Client: What is the target?

Consultant: It is a protein annotated as PTS HPr component phosphorylation site, from Lachnospiraceae bacterium KH1T2, possibly just one domain of it. The binder is an antibody Fv.

Client: Here is the target sequence: MPQSVKVSLGNEKQIKDFLNINMKSDCEIDVVNGQSYVDGKSVIGLMTLNLYEPLEVYVIGNQNEVEEVKERYQNSNLLYTE

And here is the starting design: VH: QVQLVQSGAEVKKPGSSVKVSCKASGGPFIYNIISWVRQAPGQGLEWMGWISAVFGATNYAQKFQGRVIITADESSNTAYMELNSLKSEDTAVYYCAKRVTLEDYDDDDRNTLALAIWGQGTMVTVSS VL: DIVLTQTPLSLPVSLGDQASISCRSSQSLVDSNGNTQLHWYLQKPGQSPKLLIYKVSNRASGVPDRFSGSGSGTDFTLKISRVEAEDLGVYFCSQTDPDLQITFGAGTKLELK

The two are predicted to dock like this:
């Protein structure tokens, strides 16, 4: 089963970095919104999220591309830490 | 409790402009989409547009394109709706409204886009 | 643009009656996730609209269970099983489309005979 990562988008820079990383990837990026998903490459979709809480994000693609996206999330300080 | 508090009633002449404010209190504003809805006396509700300040995006109903400007001031938690070239047909109550992001729904229902929180309304009267 | 057509526009009732209000959409309101952003609002005289039902059938917080919503696709219904005095006012259906644009029905005035 694919495992999610938790992402914290606490300011405008983090939001823009998240979107930029997603848009440049060939991975499917699914962000949990209640019982639904939002396309992590969709500006309109992202505007519907509650950004005050950590986001549960599924990065779906081949193994190398998935790990690259997760590494870019970490390097941009997007990963939620306790 | 999240509240939207609007500026007071205004009387305007045809051809002028009005700018109505909507201040959010009791909760975070910067990540909210704020919609503006108006209601002429005895008439139905009419969506005018919305703003998302953090994404730098606005969207206007076709009927109001070119006459409405919706802005936000993040530091004051305030959204504004400016309507230009006023006509008598613009006499209405103007509401701001937003979806709920926190306590009013179960986590399973947070994907609703319904306007759960409404301001008290601002009467704008356009007359000679 | 999506058009919502409400019927009737005026609904005279006696207290205790069952009431039924229809909202029909010019196109399907089911989004790509299977959600239907069709909502009902009640506006009492002199007040702002208040959310009553969201996503077809879910009652907002504090809304009595005598209110129920149903429907799918293009055809939606709000029912009140036993009308009380505080239920009088104007009922609006509303939808939010995938571009977050909003439309409202013309409203149904629930009033005493």
């Amino acid at each position: 089963m694919p495992q999610s990562v938790k992402v914290s988008l606490g300011n405008e820079k983090q939001i823009k970095d998240f979107l930029n990383i997603n848009m440049k990837s060939d991975c499917e990026i699914d962000v949990v919104n209640g019982q639904s998903y939002v396309d992590g490459k969709s500006v309109i979709g992202l505007m519907t999220l509650n950004l005050y809480e950590p986001l549960e994000v599924y990065v779906i693609g081949n193994q190398n591309e998935v790990e690259e996206v997760k590494e870019r999330y970490q390097n941009s300080n997007l990963l939620y830490t306790e | 409790q999240v509240q939207l508090v609007q500026s007071g009633a205004e009387v305007k002449k045809p051809g002028s402009s009005v700018k109505v404010s909507c201040k959010a209190s009791g909760g975070p504003f910067i990540y909210n989409i704020i919609s503006w809805v108006r209601q002429a006396p005895g008439q139905g509700l009419e969506w005018m547009g919305w703003i998302s300040a953090v994404f730098g995006a606005t969207n206007y109903a076709q009927k109001f394109q070119g006459r409405v400007i919706i802005t936000a001031d993040e530091s004051s938690n305030t959204a504004y709706m400016e309507l230009n070239s006023l006509k008598s047909e613009d006499t209405a109550v103007y509401y701001c409204a937003k979806r709920v992001t926190l306590e009013d729904y179960d986590d399973d229902d947070r994907n609703t886009l319904a306007l759960a929180i409404w301001g008290q309304g601002t009467m704008v009267t356009v007359s000679s | 643009d999506i058009v919502l057509t409400q019927t009737p526009l005026s609904l005279p009732v006696s207290l205790g009656d069952q009431a039924s209000i229809s909202c029909r959409s010019s196109q399907s309101l089911v989004d790509s996730n299977g959600n239907t952003q069709l909502h009902w609002y009640l506006q009492k005289p002199g007040q702002s609209p208040k959310l009553l039902i969201y996503k077809v059938s879910n009652r907002a917080s504090g809304v009595p269970d005598r209110f129920s919503g149903s429907g799918s696709g293009t055809d939606f219904t709000l029912k009140i099983s036993r009308v009380e005095a505080e239920d009088l006012g104007v009922y609006f259906c509303s939808q939010t489309d995938p571009d977050l644009q909003i439309t409202f029905g013309a409203g149904t005035k629930l009033e005493l005979k």

Where is the site?

Consultant: It spans helical residues E12, I15, V43, I44 and L46 to T48, strand residues N33, S36 and Y37, and loop residues G10, N11, Q35 and L49 to E53. Target residues carry no prefix, while H: and L: mark the antibody's heavy and light chains, each numbered sequentially. All structures and binding changes here are computed, and none is confirmed by measurement. Each design is compared with the parent, the best one so far.

Client: What does H:Y31L + H:F55Y + H:R99H do?

Consultant: H:Y31 lies against L51 and Y52 and hydrogen bonds to the G10 backbone. H:F55, in CDR-H2, sits among I15, L46, M47 and L51, and H:R99 hydrogen bonds to the T48 backbone. The design is a much poorer predicted binder, with no reliable pose. A hydroxyl may be unwelcome in that nonpolar patch, or histidine too short to reach T48, but the three effects cannot be separated.

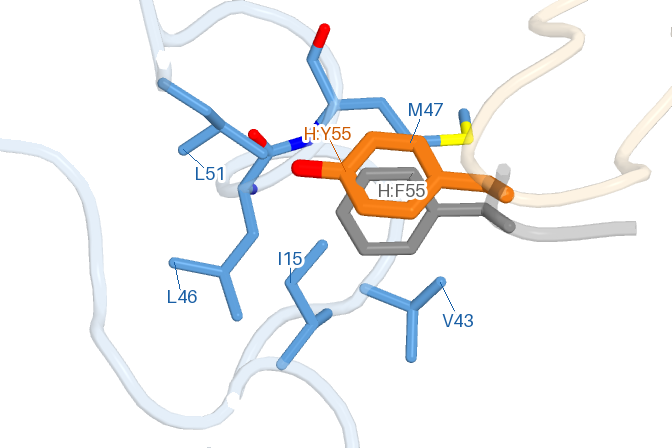
H:F55Y overlaid on the parent's pose near I15, V43, L46, M47 and L51, with the old side chain gray, the new one orange and target residues blue. The close-ups each come from a single predicted structure, whose polar contacts are dashed; a bond that most other predictions lack is treated as absent in the text.

Client: And H:F55D by itself?

Consultant: This replaces the ring touching I15, L46, M47 and L51 with a small acid. It is predicted to weaken binding sharply, and the model cannot place the antibody with confidence. Aspartate probably gives up the hydrophobic packing and puts a charge where nothing compensates for lost water.

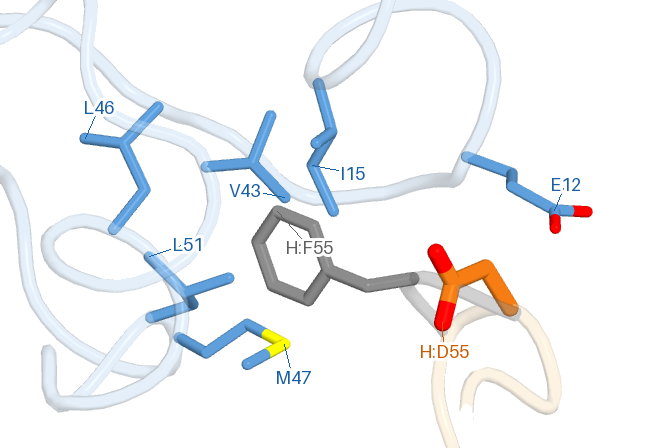
H:F55D overlaid on the parent's pose near E12, I15, L46, M47 and L51.

Client: How about H:W50I + L:P98I + L:L100M?

Consultant: All three face I44. H:W50 also meets M47, L:L100 covers M47 and T48 as well, and L:P98 only grazes I44. The result is a poorer predicted binder whose pose is uncertain. The replacements are all nonpolar, so shape or loop conformation likely matters here, though no single substitution can be blamed.

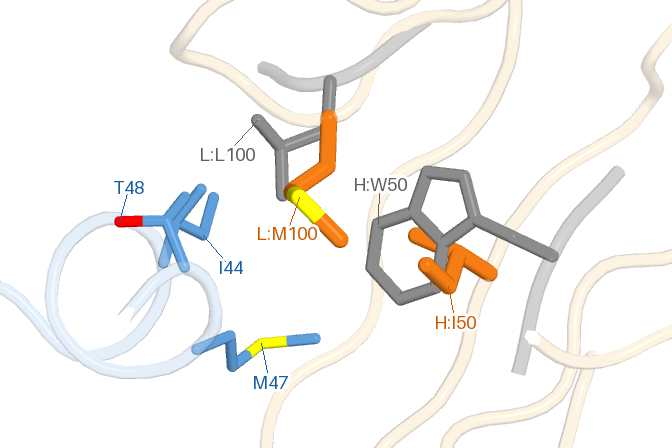
L:L100M and H:W50I beside I44, M47 and T48.

Client: What happens with H:I33F + H:D108Q + L:N35H?

Consultant: H:I33 rests on M47, while H:D108 and L:N35 just brush Q35 and S36, respectively. Together the substitutions are predicted to weaken binding greatly, leaving no dependable pose. Phenylalanine may crowd M47, but the other two could contribute.

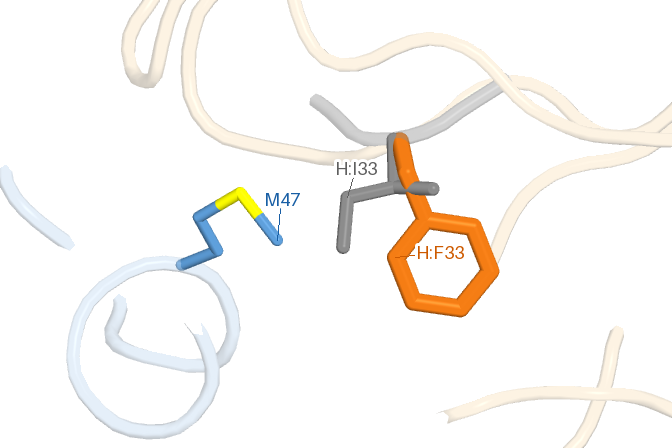
H:I33F overlaid on the parent's pose next to M47.

Client: What about H:S52P?

Consultant: H:S52 is a small CDR-H2 residue lying against M47. The proline design is a far poorer predicted binder, with no trustworthy contacts to inspect. Proline removes a backbone NH and restricts the chain, which could distort the loop carrying H:F55.

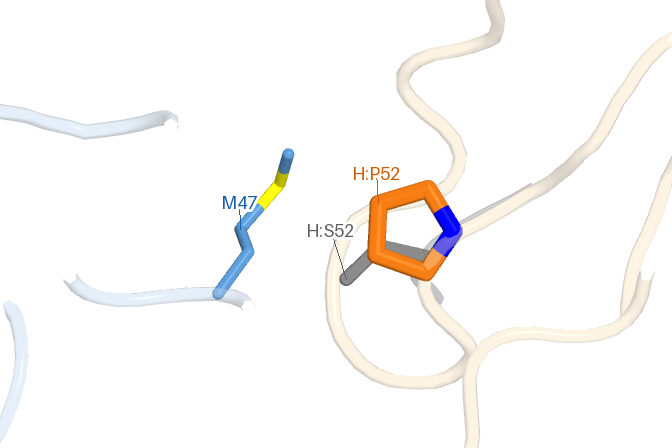
H:S52P overlaid on the parent's pose next to M47.

Client: Does H:L102I make a difference?

Consultant: H:L102, in CDR-H3, skims N50 and E53. Predicted binding is essentially unchanged. Isoleucine still skims N50, while elsewhere H:V54 gains contact with E12 and H:E74 comes near that same acid, a like-charge pairing. The position seems too peripheral for this swap to matter, and the parent stays.

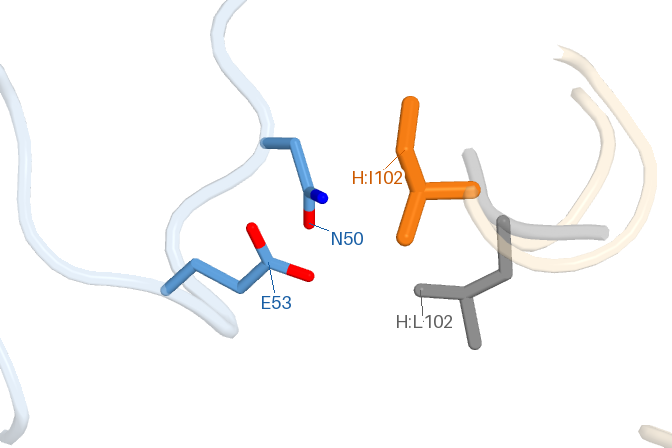
H:L102I beside N50 and E53.

Client: And the reverse swap in CDR-H1, H:I30L?

Consultant: H:I30 has no lasting contact with the target. The design is neither a better nor a poorer predicted binder. Leucine makes no lasting contact either, and although H:Y105 now touches and hydrogen bonds to E53, that brings no evident gain.

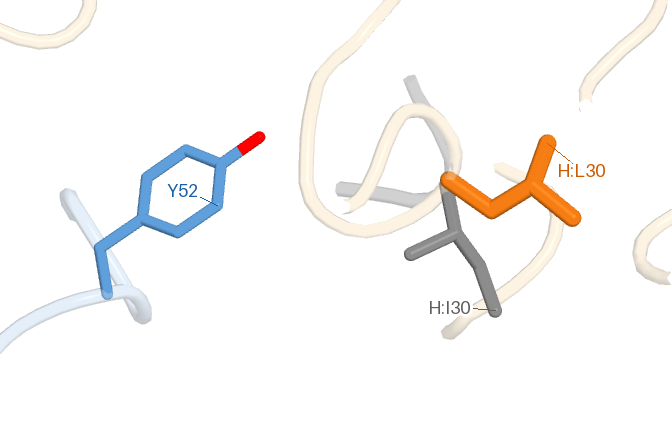
H:I30L near Y52.

Client: What does H:S52V give?

Consultant: The serine against M47 becomes a branched, nonpolar residue. That is predicted to weaken binding, and the pose becomes unreliable. Valine might seem a natural partner for methionine, but this result and the proline suggest that the position needs serine's small size or its hydroxyl.

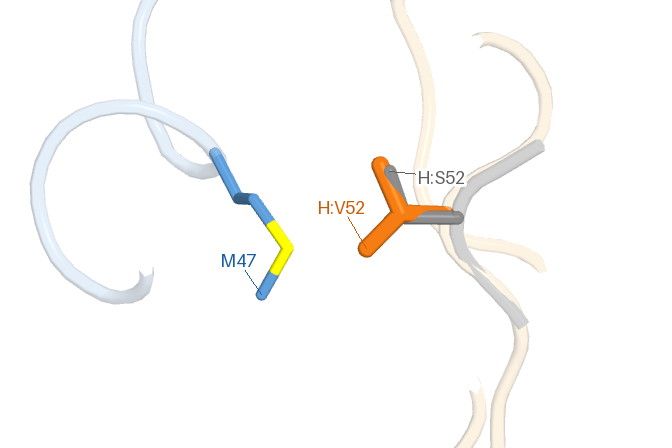
H:S52V overlaid on the parent's pose next to M47.

Client: How does H:I33V + H:F55H + H:D108I fare?

Consultant: H:I33 contacts M47, H:F55 occupies the patch between I15, L46, M47 and L51, and H:D108 is at the fringe by Q35. This is a much poorer predicted binder, without a credible pose. Shrinking two nonpolar residues around M47, and making one polar, plausibly loosens the packing, though their shares are unknown.

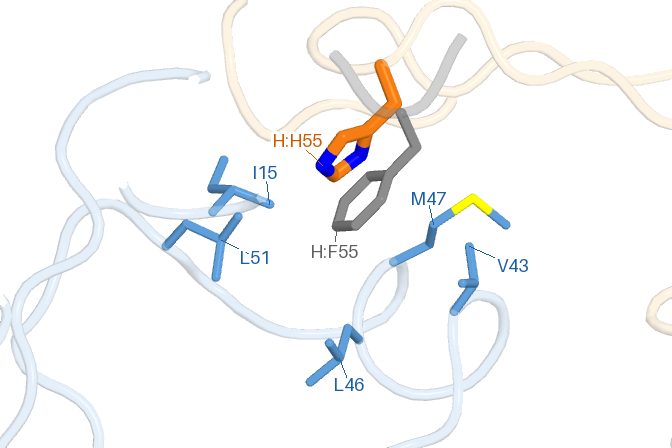
H:F55H overlaid on the parent's pose near I15, V43, L46, M47 and L51.

Client: What about H:T101N?

Consultant: H:T101, in CDR-H3, makes only glancing contact with N50. The substitution leaves predicted binding about level. Asparagine finds no steady partner, so apparently little is lost and nothing gained.

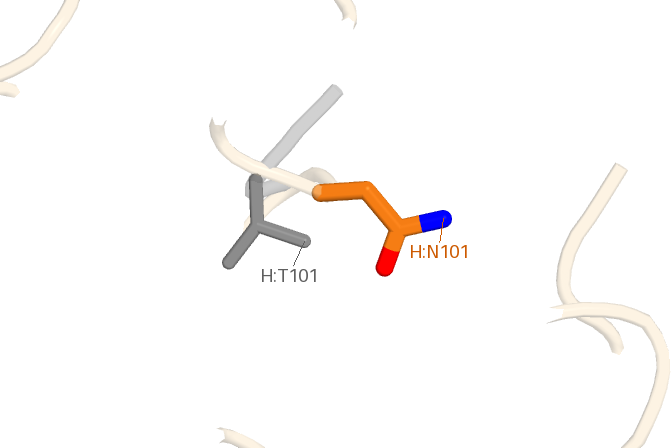
H:T101N with the parent overlaid on the new pose, and no target residue close enough to draw.

Client: And H:N111S?

Consultant: H:N111 lightly touches target residues N33, Q35 and S36. The design comes out about even with the parent in predicted binding. Serine keeps only a faint contact with N33, suggesting that the others contribute little. The starting design remains the parent.

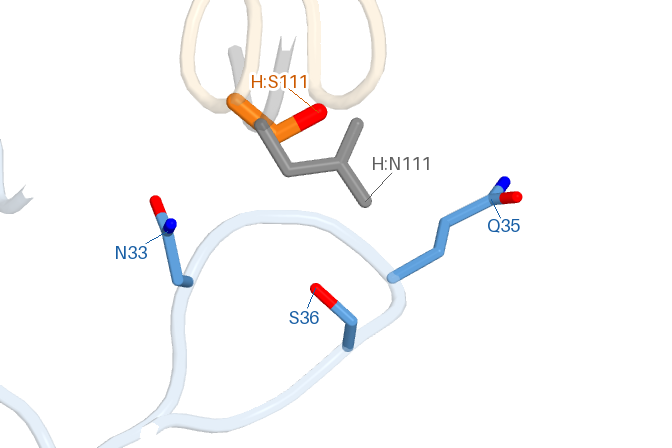
H:N111S beside N33, Q35 and S36.

Client: What does H:T101L do?

Consultant: It replaces the threonine at the edge of N50 with a longer, nonpolar side chain. The design is a better predicted binder and becomes the parent. Leucine settles against N50 and Y52, the H:P28 backbone gains a hydrogen bond to Y52, and H:V54 meets E12. Since asparagine makes no difference here, the gain likely comes from nonpolar surface reaching the tyrosine.

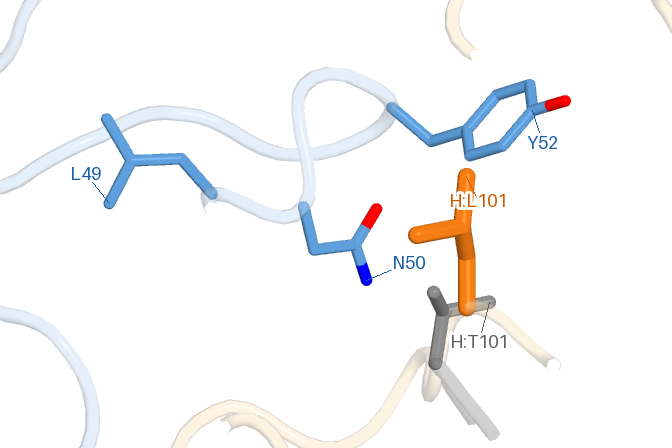
H:T101L beside L49, N50 and Y52.

Client: On that parent, what about H:F55I?

Consultant: Here H:F55 contacts V43 along with I15, L46, M47 and L51. Isoleucine is predicted to weaken binding severely, and no convincing pose emerges. Being hydrophobic is apparently not enough. The patch seems to want a broad, nonpolar ring, which fits the aspartate result and the combinations containing tyrosine or histidine.

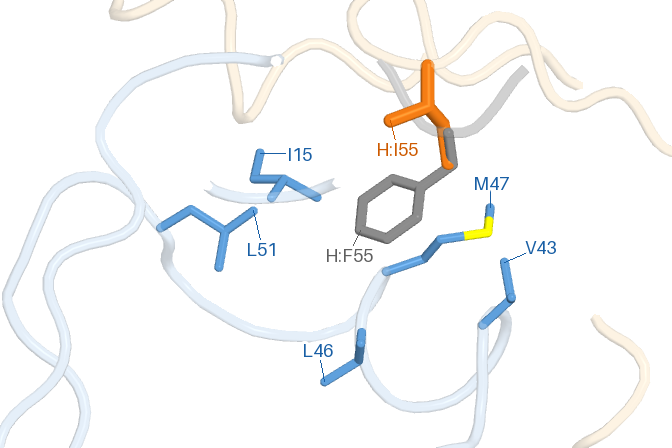
H:F55I overlaid on the parent's pose near I15, V43, L46, M47 and L51.

Client: And H:Y31L alone?

Consultant: In this parent H:Y31 lies against G10, L51 and Y52 and hydrogen bonds to the G10 backbone. The design is a far better predicted binder, so the substitution is carried forward. Yet leucine makes no steady target contact. H:N32 gains a hydrogen bond to the M47 backbone, and H:P28 loses its bond to Y52. These contacts do not explain so large a gain, though removing a bulky ring may let CDR-H1 settle differently. The earlier loss with H:Y31L + H:F55Y + H:R99H therefore probably comes from the other substitutions, although the parent differs.

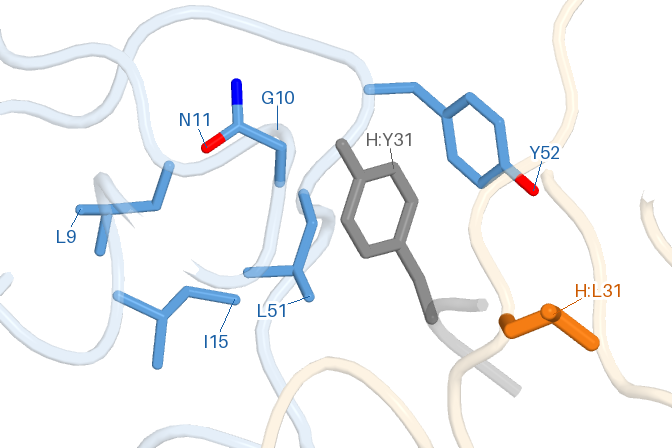
H:Y31L near G10, N11, I15, L51 and Y52.

Client: How about H:V54I + H:L101Y + H:L113Y?

Consultant: Those residues rest on I15, N50 and T48, respectively. Enlarging all three is predicted to weaken binding markedly, and the antibody's placement becomes uncertain. Crowding is a reasonable guess, but it cannot be pinned on one position.

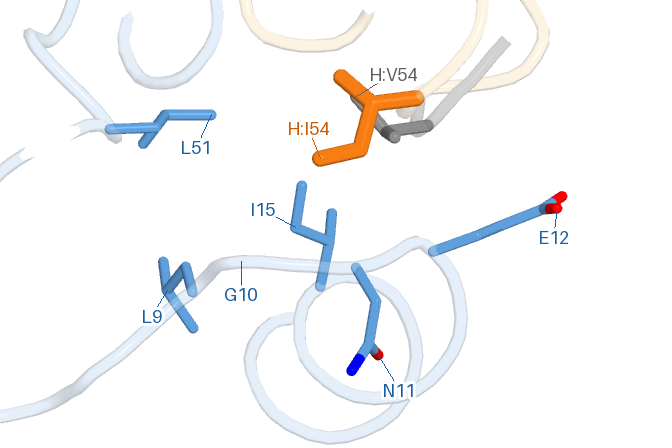
H:V54I near G10, N11, E12, I15 and L51.

Client: What happens with H:A57K?

Consultant: H:A57, in CDR-H2, is only just in touch with M47. Lysine makes this a poorer predicted binder. It reaches V43, and H:D107 gains contact with Q35, but H:F55 loses V43. The lysine may be intruding on the phenylalanine's packing while bringing charge to a nonpolar surface. The parent is kept.

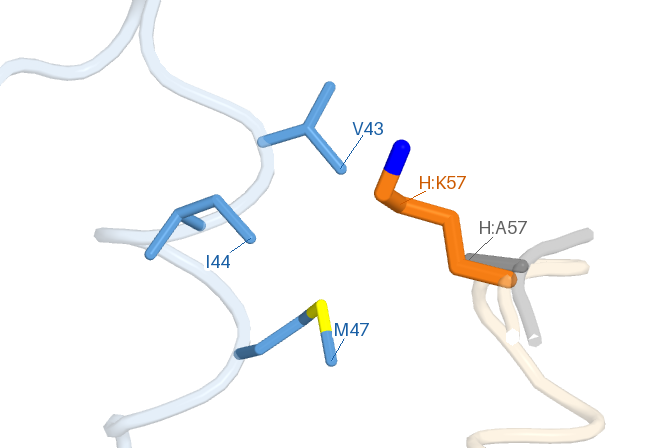
H:A57K beside V43, I44 and M47.

Client: And H:P28S + H:N32D + L:Q101R?

Consultant: H:P28 grazes Y52, H:N32 touches L51 and hydrogen bonds to the M47 backbone, and L:Q101 has no regular target contact. The combination is predicted to strengthen binding and becomes the parent. H:S28 lies against Y52 and hydrogen bonds to it through both backbone and side chain. H:D32 gives up the asparagine's contacts and merely brushes Y52, while L:R101 has no steady partner. H:L31 now meets G10 and L51, its backbone bonds to Y52, and H:E74 is no longer close to E12. A closer fit of CDR-H1 around Y52 is the likely reason, but no substitution can take the credit alone.

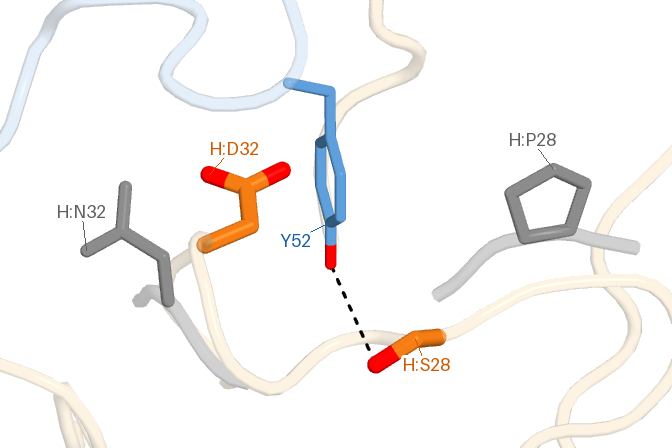
H:P28S and H:N32D beside Y52, with the parent overlaid on the new pose.

Client: What about H:D108H?

Consultant: H:D108 sits at the rim, scarcely reaching Q35. Predicted binding holds about steady. Histidine makes no persistent contact, so the negative charge seems dispensable, and the parent stays.

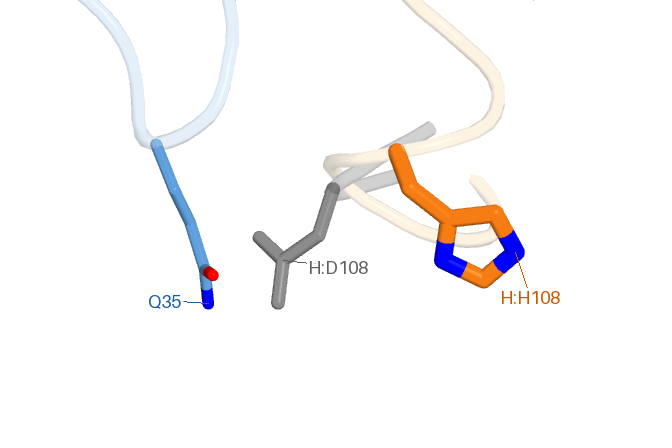
H:D108H near Q35.

Client: Which design is best overall?

Consultant: The one carrying H:P28S + H:Y31L + H:N32D + H:T101L + L:Q101R. It is a far better predicted binder than the start, and its interface is modelled with confidence.

Its sequence is: VH: QVQLVQSGAEVKKPGSSVKVSCKASGGSFILDIISWVRQAPGQGLEWMGWISAVFGATNYAQKFQGRVIITADESSNTAYMELNSLKSEDTAVYYCAKRVLLEDYDDDDRNTLALAIWGQGTMVTVSS VL: DIVLTQTPLSLPVSLGDQASISCRSSQSLVDSNGNTQLHWYLQKPGQSPKLLIYKVSNRASGVPDRFSGSGSGTDFTLKISRVEAEDLGVYFCSQTDPDLRITFGAGTKLELK

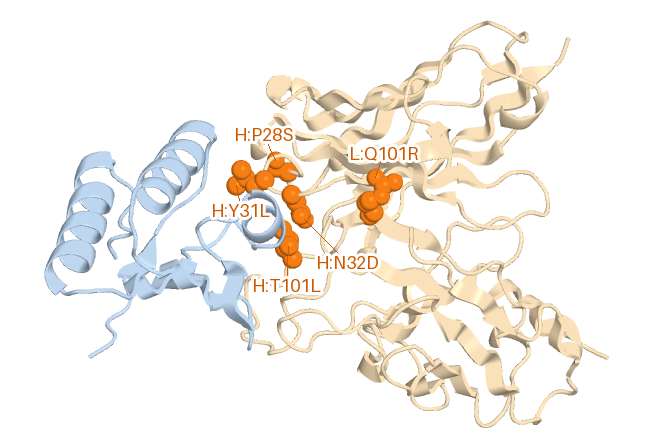
The whole final complex, with the target pale blue, the binder pale orange and side chains that differ from the start as orange spheres.

Client: So what does this target want from a binder?

Consultant: The predictions favor a closely fitted nonpolar core around M47. That means phenylalanine at H:55, spanning I15, V43, L46, M47 and L51, with serine at H:52 and alanine rather than lysine at H:57. H:I33, H:W50 and L:L100 surround M47, with H:V54 on I15 and H:L113 on T48. These look worth keeping, though they are changed only in combinations.

The predicted gains cluster around Y52. They favor leucine over threonine or asparagine at H:101, leucine over tyrosine at H:31, and a CDR-H1 that hydrogen bonds to Y52, as it does with H:S28 in the combined design.

Polar contacts complete the modelled interface: H:R99 bonds to the T48 and L49 backbone, H:R110 forms a salt bridge with E53, L:N33 bonds to the Y37 backbone, and L:N35 to S36. The swaps at H:30, H:102, H:108 and H:111 matter little. The predictions argue against charge on the nonpolar patch, losing the ring at H:55, proline or valine at H:52, and enlarging several packed residues at once.